# Nanobody substitutions against a bacterial GYD domain protein

The target was a bacterial GYD domain-containing protein. Its binding site was a mostly helical surface with adjoining loops, and the binder was a 118-residue nanobody.

Target sequence: MATYVILAKFTDQGIKTVKNTPKRAAQVAEMATGFGCKVTNVYWTLGEYDVVVTLDAPDDQSLCALGMAIGAQGNVHTQTLRAFTKDEIGAIVAKLP

Starting nanobody: QVQLQESGGGLVQAGGSLRLSCAGSGRGFGIKNMAWFRQAPGKEREFVSSISGGGSSTVYRDSVKGRFTIARDNAANAVYLQMNSLKPEDTAVYYCAAIDVDELKLYWGQGTQVTVSS

Backbone model:
Amino acid sequence: MATYVILAKFTDQGIKTVKNTPKRAAQVAEMATGFGCKVTNVYWTLGEYDVVVTLDAPDDQSLCALGMAIGAQGNVHTQTLRAFTKDEIGAIVAKLP
Amino acid sequence: QVQLQESGGGLVQAGGSLRLSCAGSGRGFGIKNMAWFRQAPGKEREFVSSISGGGSSTVYRDSVKGRFTIARDNAANAVYLQMNSLKPEDTAVYYCAAIDVDELKLYWGQGTQVTVSS
Repeated sequence: MATYVILAKFTDQGIKTVKNTPKRAAQVAEMATGFGCKVTNVYWTLGEYDVVVTLDAPDDQSLCALGMAIGAQGNVHTQTLRAFTKDEIGAIVAKLP
Repeated sequence: QVQLQESGGGLVQAGGSLRLSCAGSGRGFGIKNMAWFRQAPGKEREFVSSISGGGSSTVYRDSVKGRFTIARDNAANAVYLQMNSLKPEDTAVYYCAAIDVDELKLYWGQGTQVTVSS
């Protein structure tokens, strides 16, 4: 399992129907389980991005498929970050001379 | 609407094998991604394995990799889970699910009990 962060901006459709955003997030979290993914946190944010999601996925392909399924609904545009936990970053830093 | 029915569960000794089947009905079955989940008593339902609509892509929970194999037969509207080298911790109700991306919905079967005795 690997950690990812999804940064989302509402489309025009997404913001015009924004009253549905809590329900849409719950539906996405349930659907994510069908891709082997687990949504760990959802935050609605001020600033450049409107929603920030943290999740675990078994591989990049599963995460990408989920991201495409989310985007195809037309409510958000997404940018995905591969994230490293404290333990993972510790192992990565240990490779430095 | 997709309707799903699991079968093939039962009691088996540790180290044994079972093959679960999921019979599907409804238009579009062959294009939906399908998954198996399981739920042990007192625990949350957990992902086991998934297969793409065309059958070319599979995903497995780490604890079942190498022991379980998911497959599908779209002509028969069926998905299978071959479970080998079964362990007592595999004891659970196993659910088949169809993933509907357009409706943001999972369609669930009724479940089939798998019990692995030591």

All structures and binding effects described here were computed rather than measured. Numbering runs sequentially along each chain and follows no antibody scheme.

At the start, the nanobody's CDR3 loop lay across the helices: Ile99 against target Gly34 and Phe35, Val101 against target Ala69, Leu104 against target Gln27, Met31 and Gln73, and Leu106 against target Glu30. The Val101 backbone hydrogen-bonded to Gln73. Framework Phe37 covered target Thr33 and Gly34, framework Phe47 met target Gly36, and CDR2 Val59 met target Pro58.

Each variant was made from, and compared with, the parent sequence, meaning the best design up to that point. All substitutions were in the nanobody.

## Trp100 and Tyr104

The predicted verdict on tryptophan in place of Asp100 and tyrosine in place of Leu104 was reduced binding. Asp100 had only grazed target Met31, whereas Leu104 had rested against target Gln27, Met31 and Gln73. The aromatic rings may have been too bulky, but the variant could not be placed reliably on the target, leaving its contacts unknown.

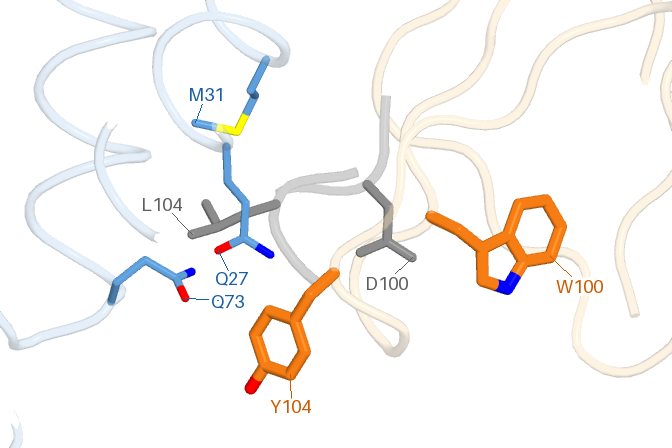
Trp100 and Tyr104 are overlaid on the parent's pose, with old side chains gray, new ones orange, and target Gln27, Met31 and Gln73 blue. Each close-up shows one of several predicted models, with close polar atoms joined by dashes; the description keeps to bonds found in a majority of the models.

## Gln99 and Met104

With glutamine in place of Ile99 and methionine in place of Leu104, expected affinity sank below that of the parent sequence. No dependable binding geometry emerged. A polar amide may have suited target Gly34 and Phe35 less well than isoleucine had, though the flexible methionine could also have been responsible.

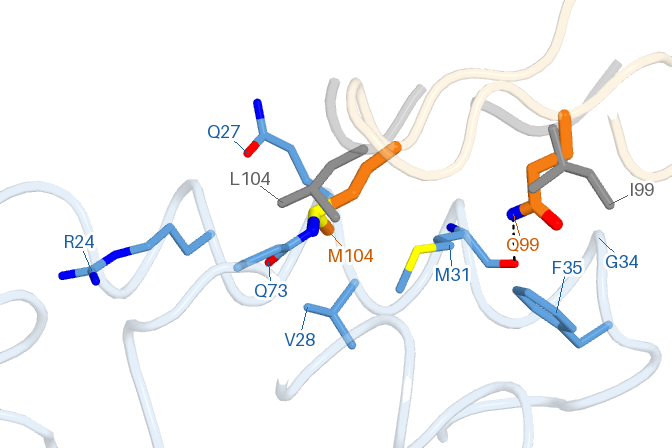
Gln99 and Met104 appear with target residues including Gln27, Met31, Gly34, Phe35 and Gln73.

## Asn102 and Arg106

For asparagine in place of Asp102 and arginine in place of Leu106, modelled binding was weaker than the parent's. Asp102 had skimmed target Gln73, and Leu106 had leaned on target Glu30. Arginine beside glutamate might suggest a salt bridge, but no trustworthy complex supported one. Leucine's nonpolar contact may have been worth more.

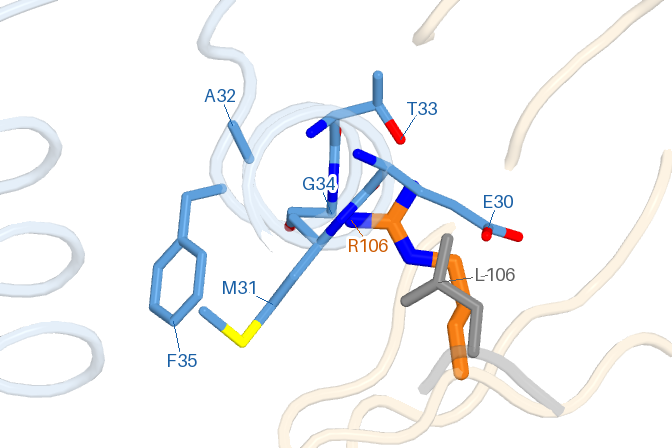
Arg106 is superimposed on the parent's pose beside target Glu30 through Phe35.

## Arg33 and Pro53

With arginine in place of Asn33 and proline in place of Gly53, predicted affinity went up. In CDR1, Asn33 had hardly reached target Phe35, while the longer arginine lay against it, a pairing that generally suits an aromatic ring. Nanobody Leu106 also gained contact with target Met31. Position 53 had no lasting target contact before or after, although proline may have stiffened CDR2. Their contributions could not be separated, and both substitutions entered the parent sequence.

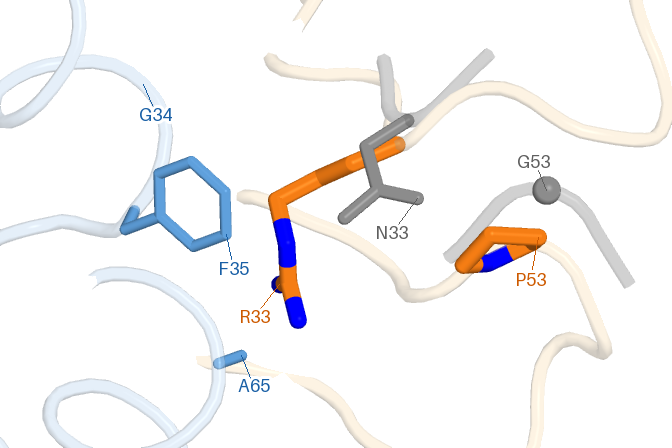
Arg33 and Pro53 are shown with target Gly34, Phe35 and Ala65.

## Lys33, Phe57 and Ala104

Computed binding with lysine in place of Arg33, phenylalanine in place of Ser57 and alanine in place of Leu104 was greatly reduced. The variant's placement was uncertain. Lysine kept the charge but lacked arginine's flat end group for target Phe35, and alanine removed most of a side chain that had met the helices. Ser57 had merely brushed target Gln61. Any of these changes could have contributed.

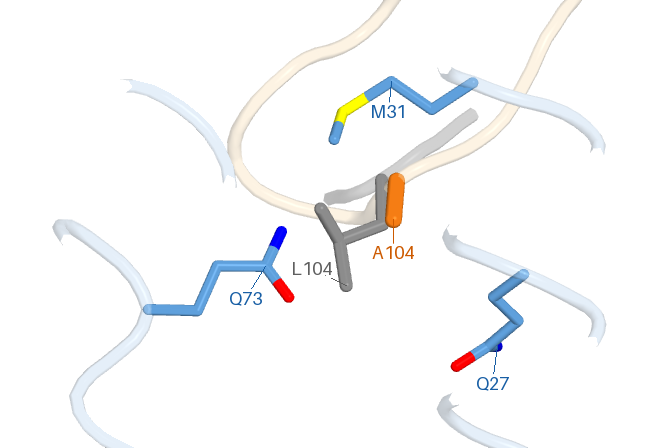
Ala104 is drawn with target Gln27, Met31 and Gln73.

## Lys50 and Ile104

By the model's reckoning, lysine in place of Ser50 and isoleucine in place of Leu104 made a far weaker binder than the parent sequence. In CDR2, Ser50 had lightly touched target Gly34 and Phe35, where a long, charged side chain might be hard to accommodate. Without a reliable structure, isoleucine's different branching remained another possible cause.

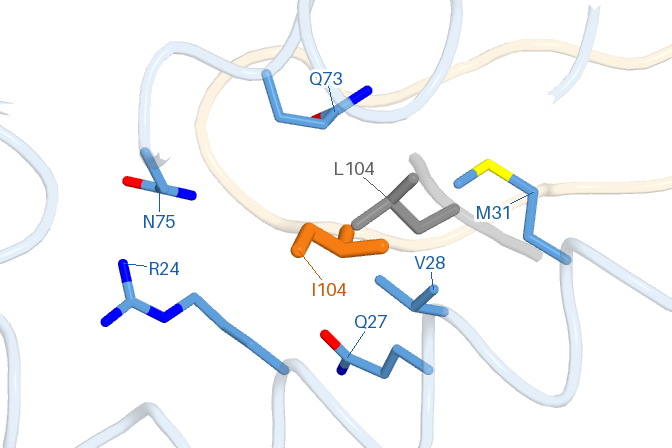
Ile104 appears with target residues including Gln27, Val28, Met31 and Gln73.

## Thr99 and Thr106

The computed verdict on threonine in place of both Ile99 and Leu106 was sharply reduced binding. In the parent, Ile99 had met target Met31 and Gly34, and Leu106 had met target Glu30 and Met31. No convincing pose was found, but smaller, more polar side chains plausibly gave up nonpolar contact along this helix.

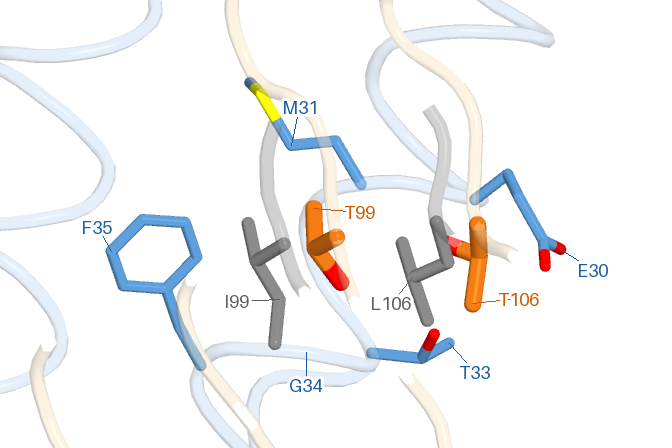
Thr99 and Thr106 are shown with target Glu30, Met31, Thr33, Gly34 and Phe35.

## Ile33 and Asn35

With isoleucine in place of Arg33 and asparagine in place of Ala35, expected affinity fell far below the parent's. The variant lacked the arginine that had met target Phe35, and it carried a larger, polar group where alanine had just reached target Gly34. Either could have mattered, since its binding geometry was unresolved.

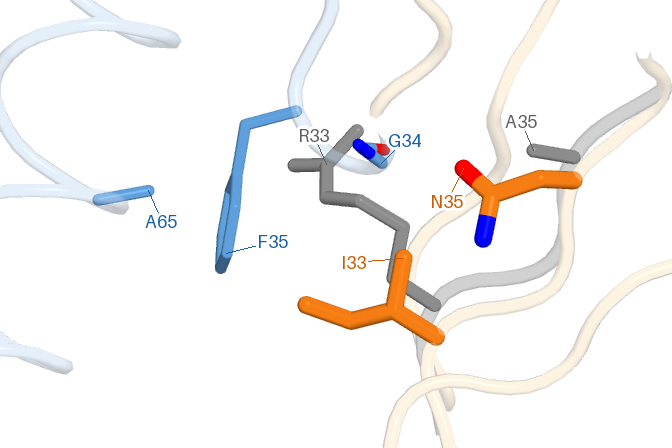
Ile33 and Asn35 are drawn with target Gly34, Phe35 and Ala65.

## Ile50 and Phe57

For isoleucine in place of Ser50 and phenylalanine in place of Ser57, predicted binding was much weaker than that of the parent sequence. Ser50 had made only glancing contact with target Gly34 and Phe35, as had Ser57 with target Gln61. Hydrophobic replacements yielded no credible complex, suggesting that light contact did not mean there was room to fill.

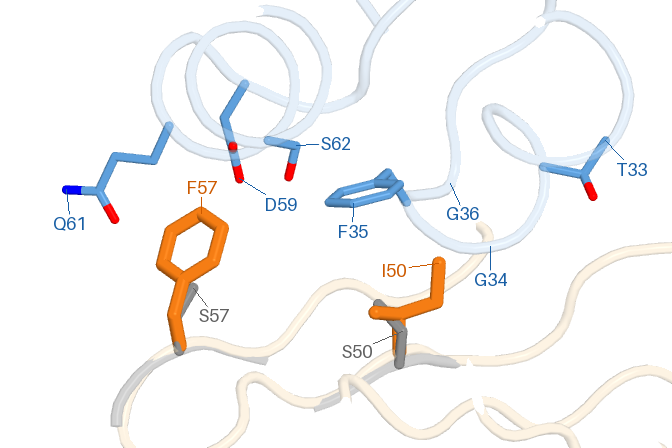
Ile50 and Phe57 are overlaid on the parent's pose near target Gly34, Phe35, Gln61 and their neighbours.

## Tyr33 and Lys50

With tyrosine in place of Arg33 and lysine in place of Ser50, modelled affinity went down steeply. Tyrosine could in principle stack against target Phe35, but no dependable pose showed this. Lys50 had now featured in two large losses, which cast suspicion on it without isolating it.

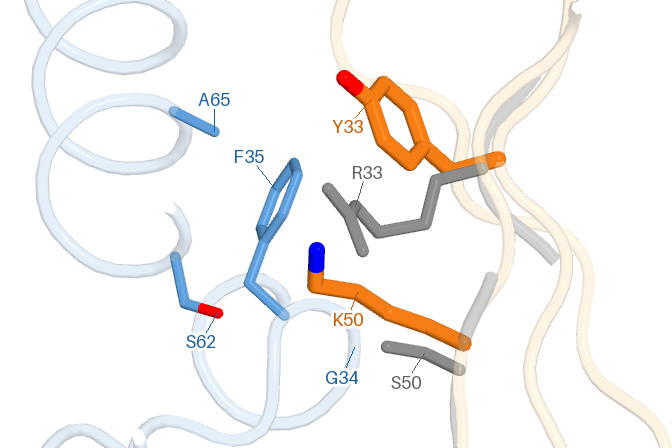
Tyr33 and Lys50 appear with target Gly34, Phe35, Ser62 and Ala65.

## Leu50 and Ser100

Predicted binding with leucine in place of Ser50 and serine in place of Asp100 was greatly reduced. Leu50 pressed against target Gly34 and Phe35 more fully than serine had, but the nanobody adopted a different pose, and position 100 lost its faint contact with target Met31. The added bulk may have displaced a better overall arrangement.

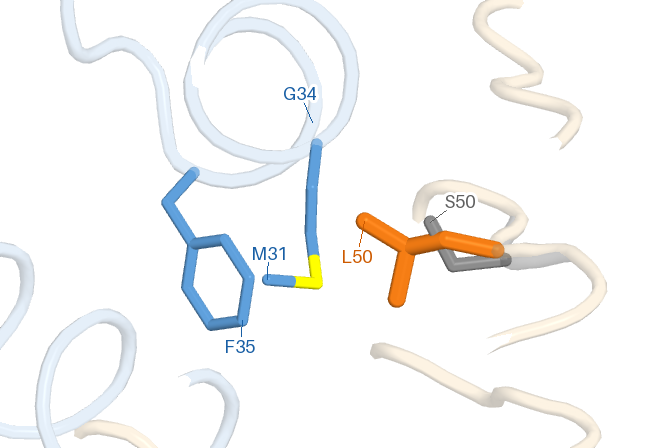
Leu50 is shown with target Met31, Gly34 and Phe35, with the parent superimposed on the new pose.

## Gly35, Thr57 and Ile102

By the model's reckoning, glycine in place of Ala35, threonine in place of Ser57 and isoleucine in place of Asp102 gave a weaker binder. Position 102 went from grazing target Gln73 to forming a backbone hydrogen bond with it. However, nanobody positions 35 and 57 lost their light contacts with target Gly34 and Gln61, respectively. Those losses, or glycine's flexibility, may have outweighed the bond.

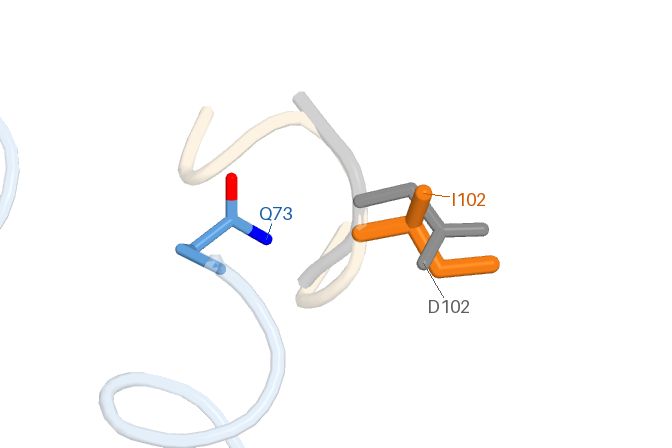
Ile102 is drawn beside target Gln73.

## Asp57 and His102

The predicted verdict on aspartate in place of Ser57 and histidine in place of Asp102 was reduced binding. As before, position 57 only skimmed target Gln61, and position 102 target Gln73. The contacts did not explain the loss.

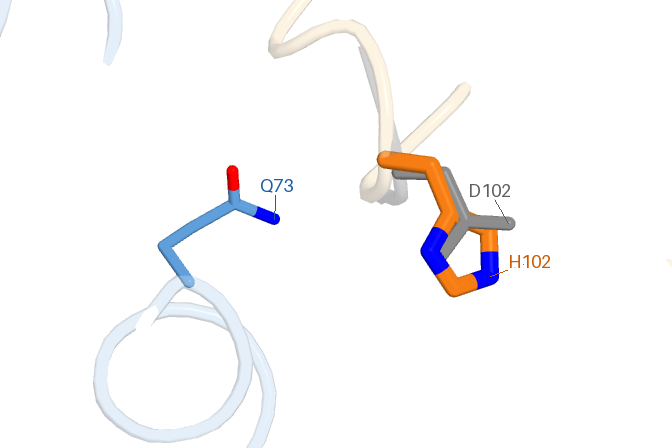
His102 appears beside target Gln73.

## His32, Thr101 and Pro104

With histidine in place of Lys32, threonine in place of Val101 and proline in place of Leu104, expected affinity rose above the parent's. Threonine, similar in shape to valine, retained the contacts with target Met31, Phe35 and Ala69 and the backbone hydrogen bond to Gln73. Proline kept leucine's partners, target Gln27, Met31 and Gln73, while position 32 remained without a stable contact.

These unchanged contacts did not account for the gain. Proline may have held CDR3 in its bound shape, which the other replacements at 104 would not have done, but it was never tested alone. All three substitutions were carried forward.

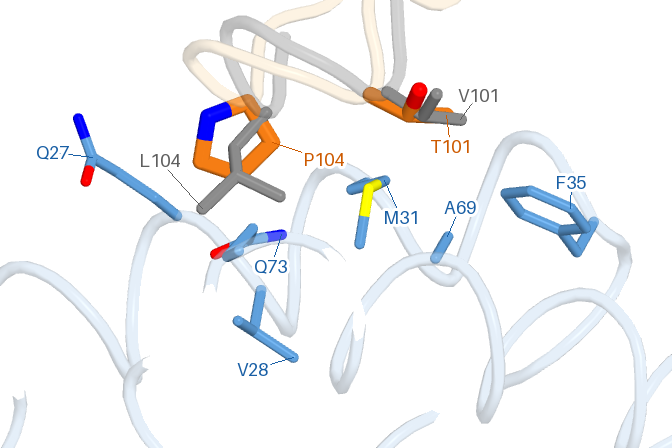
Thr101 and Pro104 are shown with target Gln27, Val28, Met31, Phe35, Ala69 and Gln73.

## Val99 and Arg105

For valine in place of Ile99 and arginine in place of Lys105, computed binding was stronger than that of the parent sequence. Valine preserved contact with target Gly34 and, unlike glutamine or threonine, kept position 99 nonpolar. Arg105 just reached target Glu30, whereas lysine had made no persistent contact. Nanobody Leu106 lost contact with target Met31 but gained a backbone hydrogen bond to Glu30. That bond and a closer positive charge may have helped. Both substitutions joined the parent sequence.

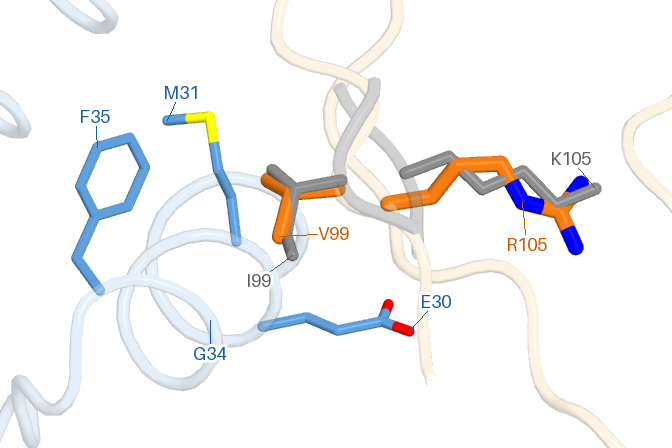
Val99 and Arg105 are drawn with target Glu30, Met31, Gly34 and Phe35.

## Glu102 and Leu103

With glutamate in place of Asp102 and leucine in place of Glu103, predicted affinity held about steady. Position 102 lost its slight contact with target Gln73, while position 103 began to brush target Gln27. Nanobody Leu106 regained target Met31 but gave up its hydrogen bond to Glu30. These changes may have cancelled out, and the parent sequence was retained.

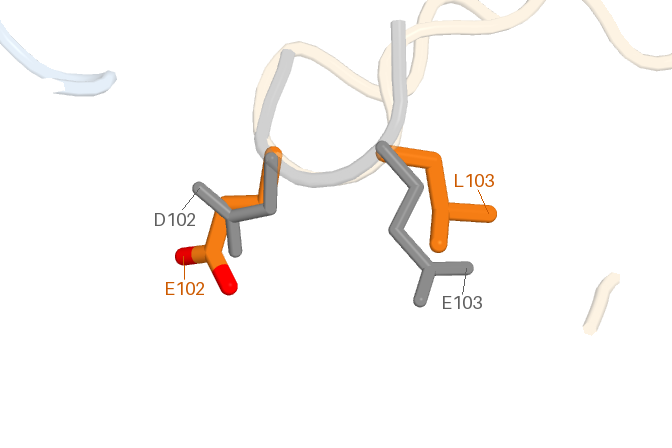
Glu102 and Leu103 are shown with no target residue near enough to draw.

## The resulting design

The best design overall carried His32, Arg33, Pro53, Val99, Thr101, Pro104 and Arg105. It was predicted to bind far better than the starting nanobody, with moderate confidence in the modelled interface.

Final sequence: QVQLQESGGGLVQAGGSLRLSCAGSGRGFGIHRMAWFRQAPGKEREFVSSISPGGSSTVYRDSVKGRFTIARDNAANAVYLQMNSLKPEDTAVYYCAAVDTDEPRLYWGQGTQVTVSS

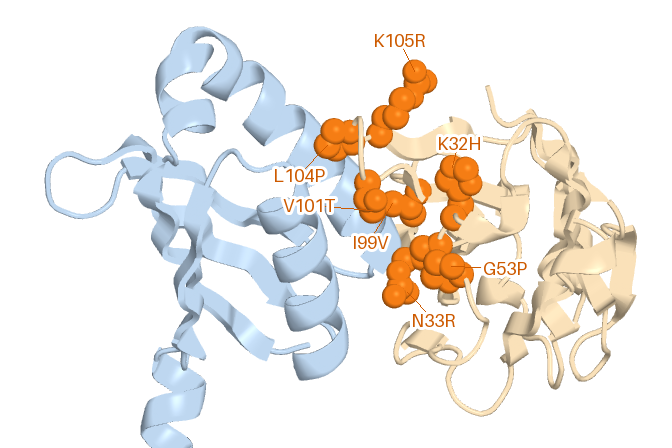
The whole complex shows the target in pale blue and the nanobody in pale orange, with side chains that differ from the start as orange spheres.

## What the predictions favoured

The predictions favoured compact, uncharged CDR3 side chains against the target helices: valine at 99 over target Gly34, a valine-shaped residue such as threonine at 101 against target Met31, Phe35 and Ala69, and proline at 104 against target Gln27, Met31 and Gln73. Nanobody Leu106 lay against target Glu30, with Arg105 nearby, and the backbones of 101 and 106 hydrogen-bonded to target Gln73 and Glu30, respectively. In CDR1, arginine at 33 was favoured beside target Phe35. Nanobody Phe37, Phe47 and Val59 supplied further nonpolar contact but were never varied.

The disfavoured variants carried larger residues at nanobody position 50, polar ones at 99 or 106, replacements for Arg33, Ala35, Ser57 or Asp100, or tyrosine, methionine, alanine or isoleucine at 104. Because substitutions always came in combination, each of these cautions is an inference. Overall, the predictions favoured keeping a close fit around target Met31, Gly34 and Phe35 and avoiding extra bulk at the nanobody's CDR2 serines 50 and 57.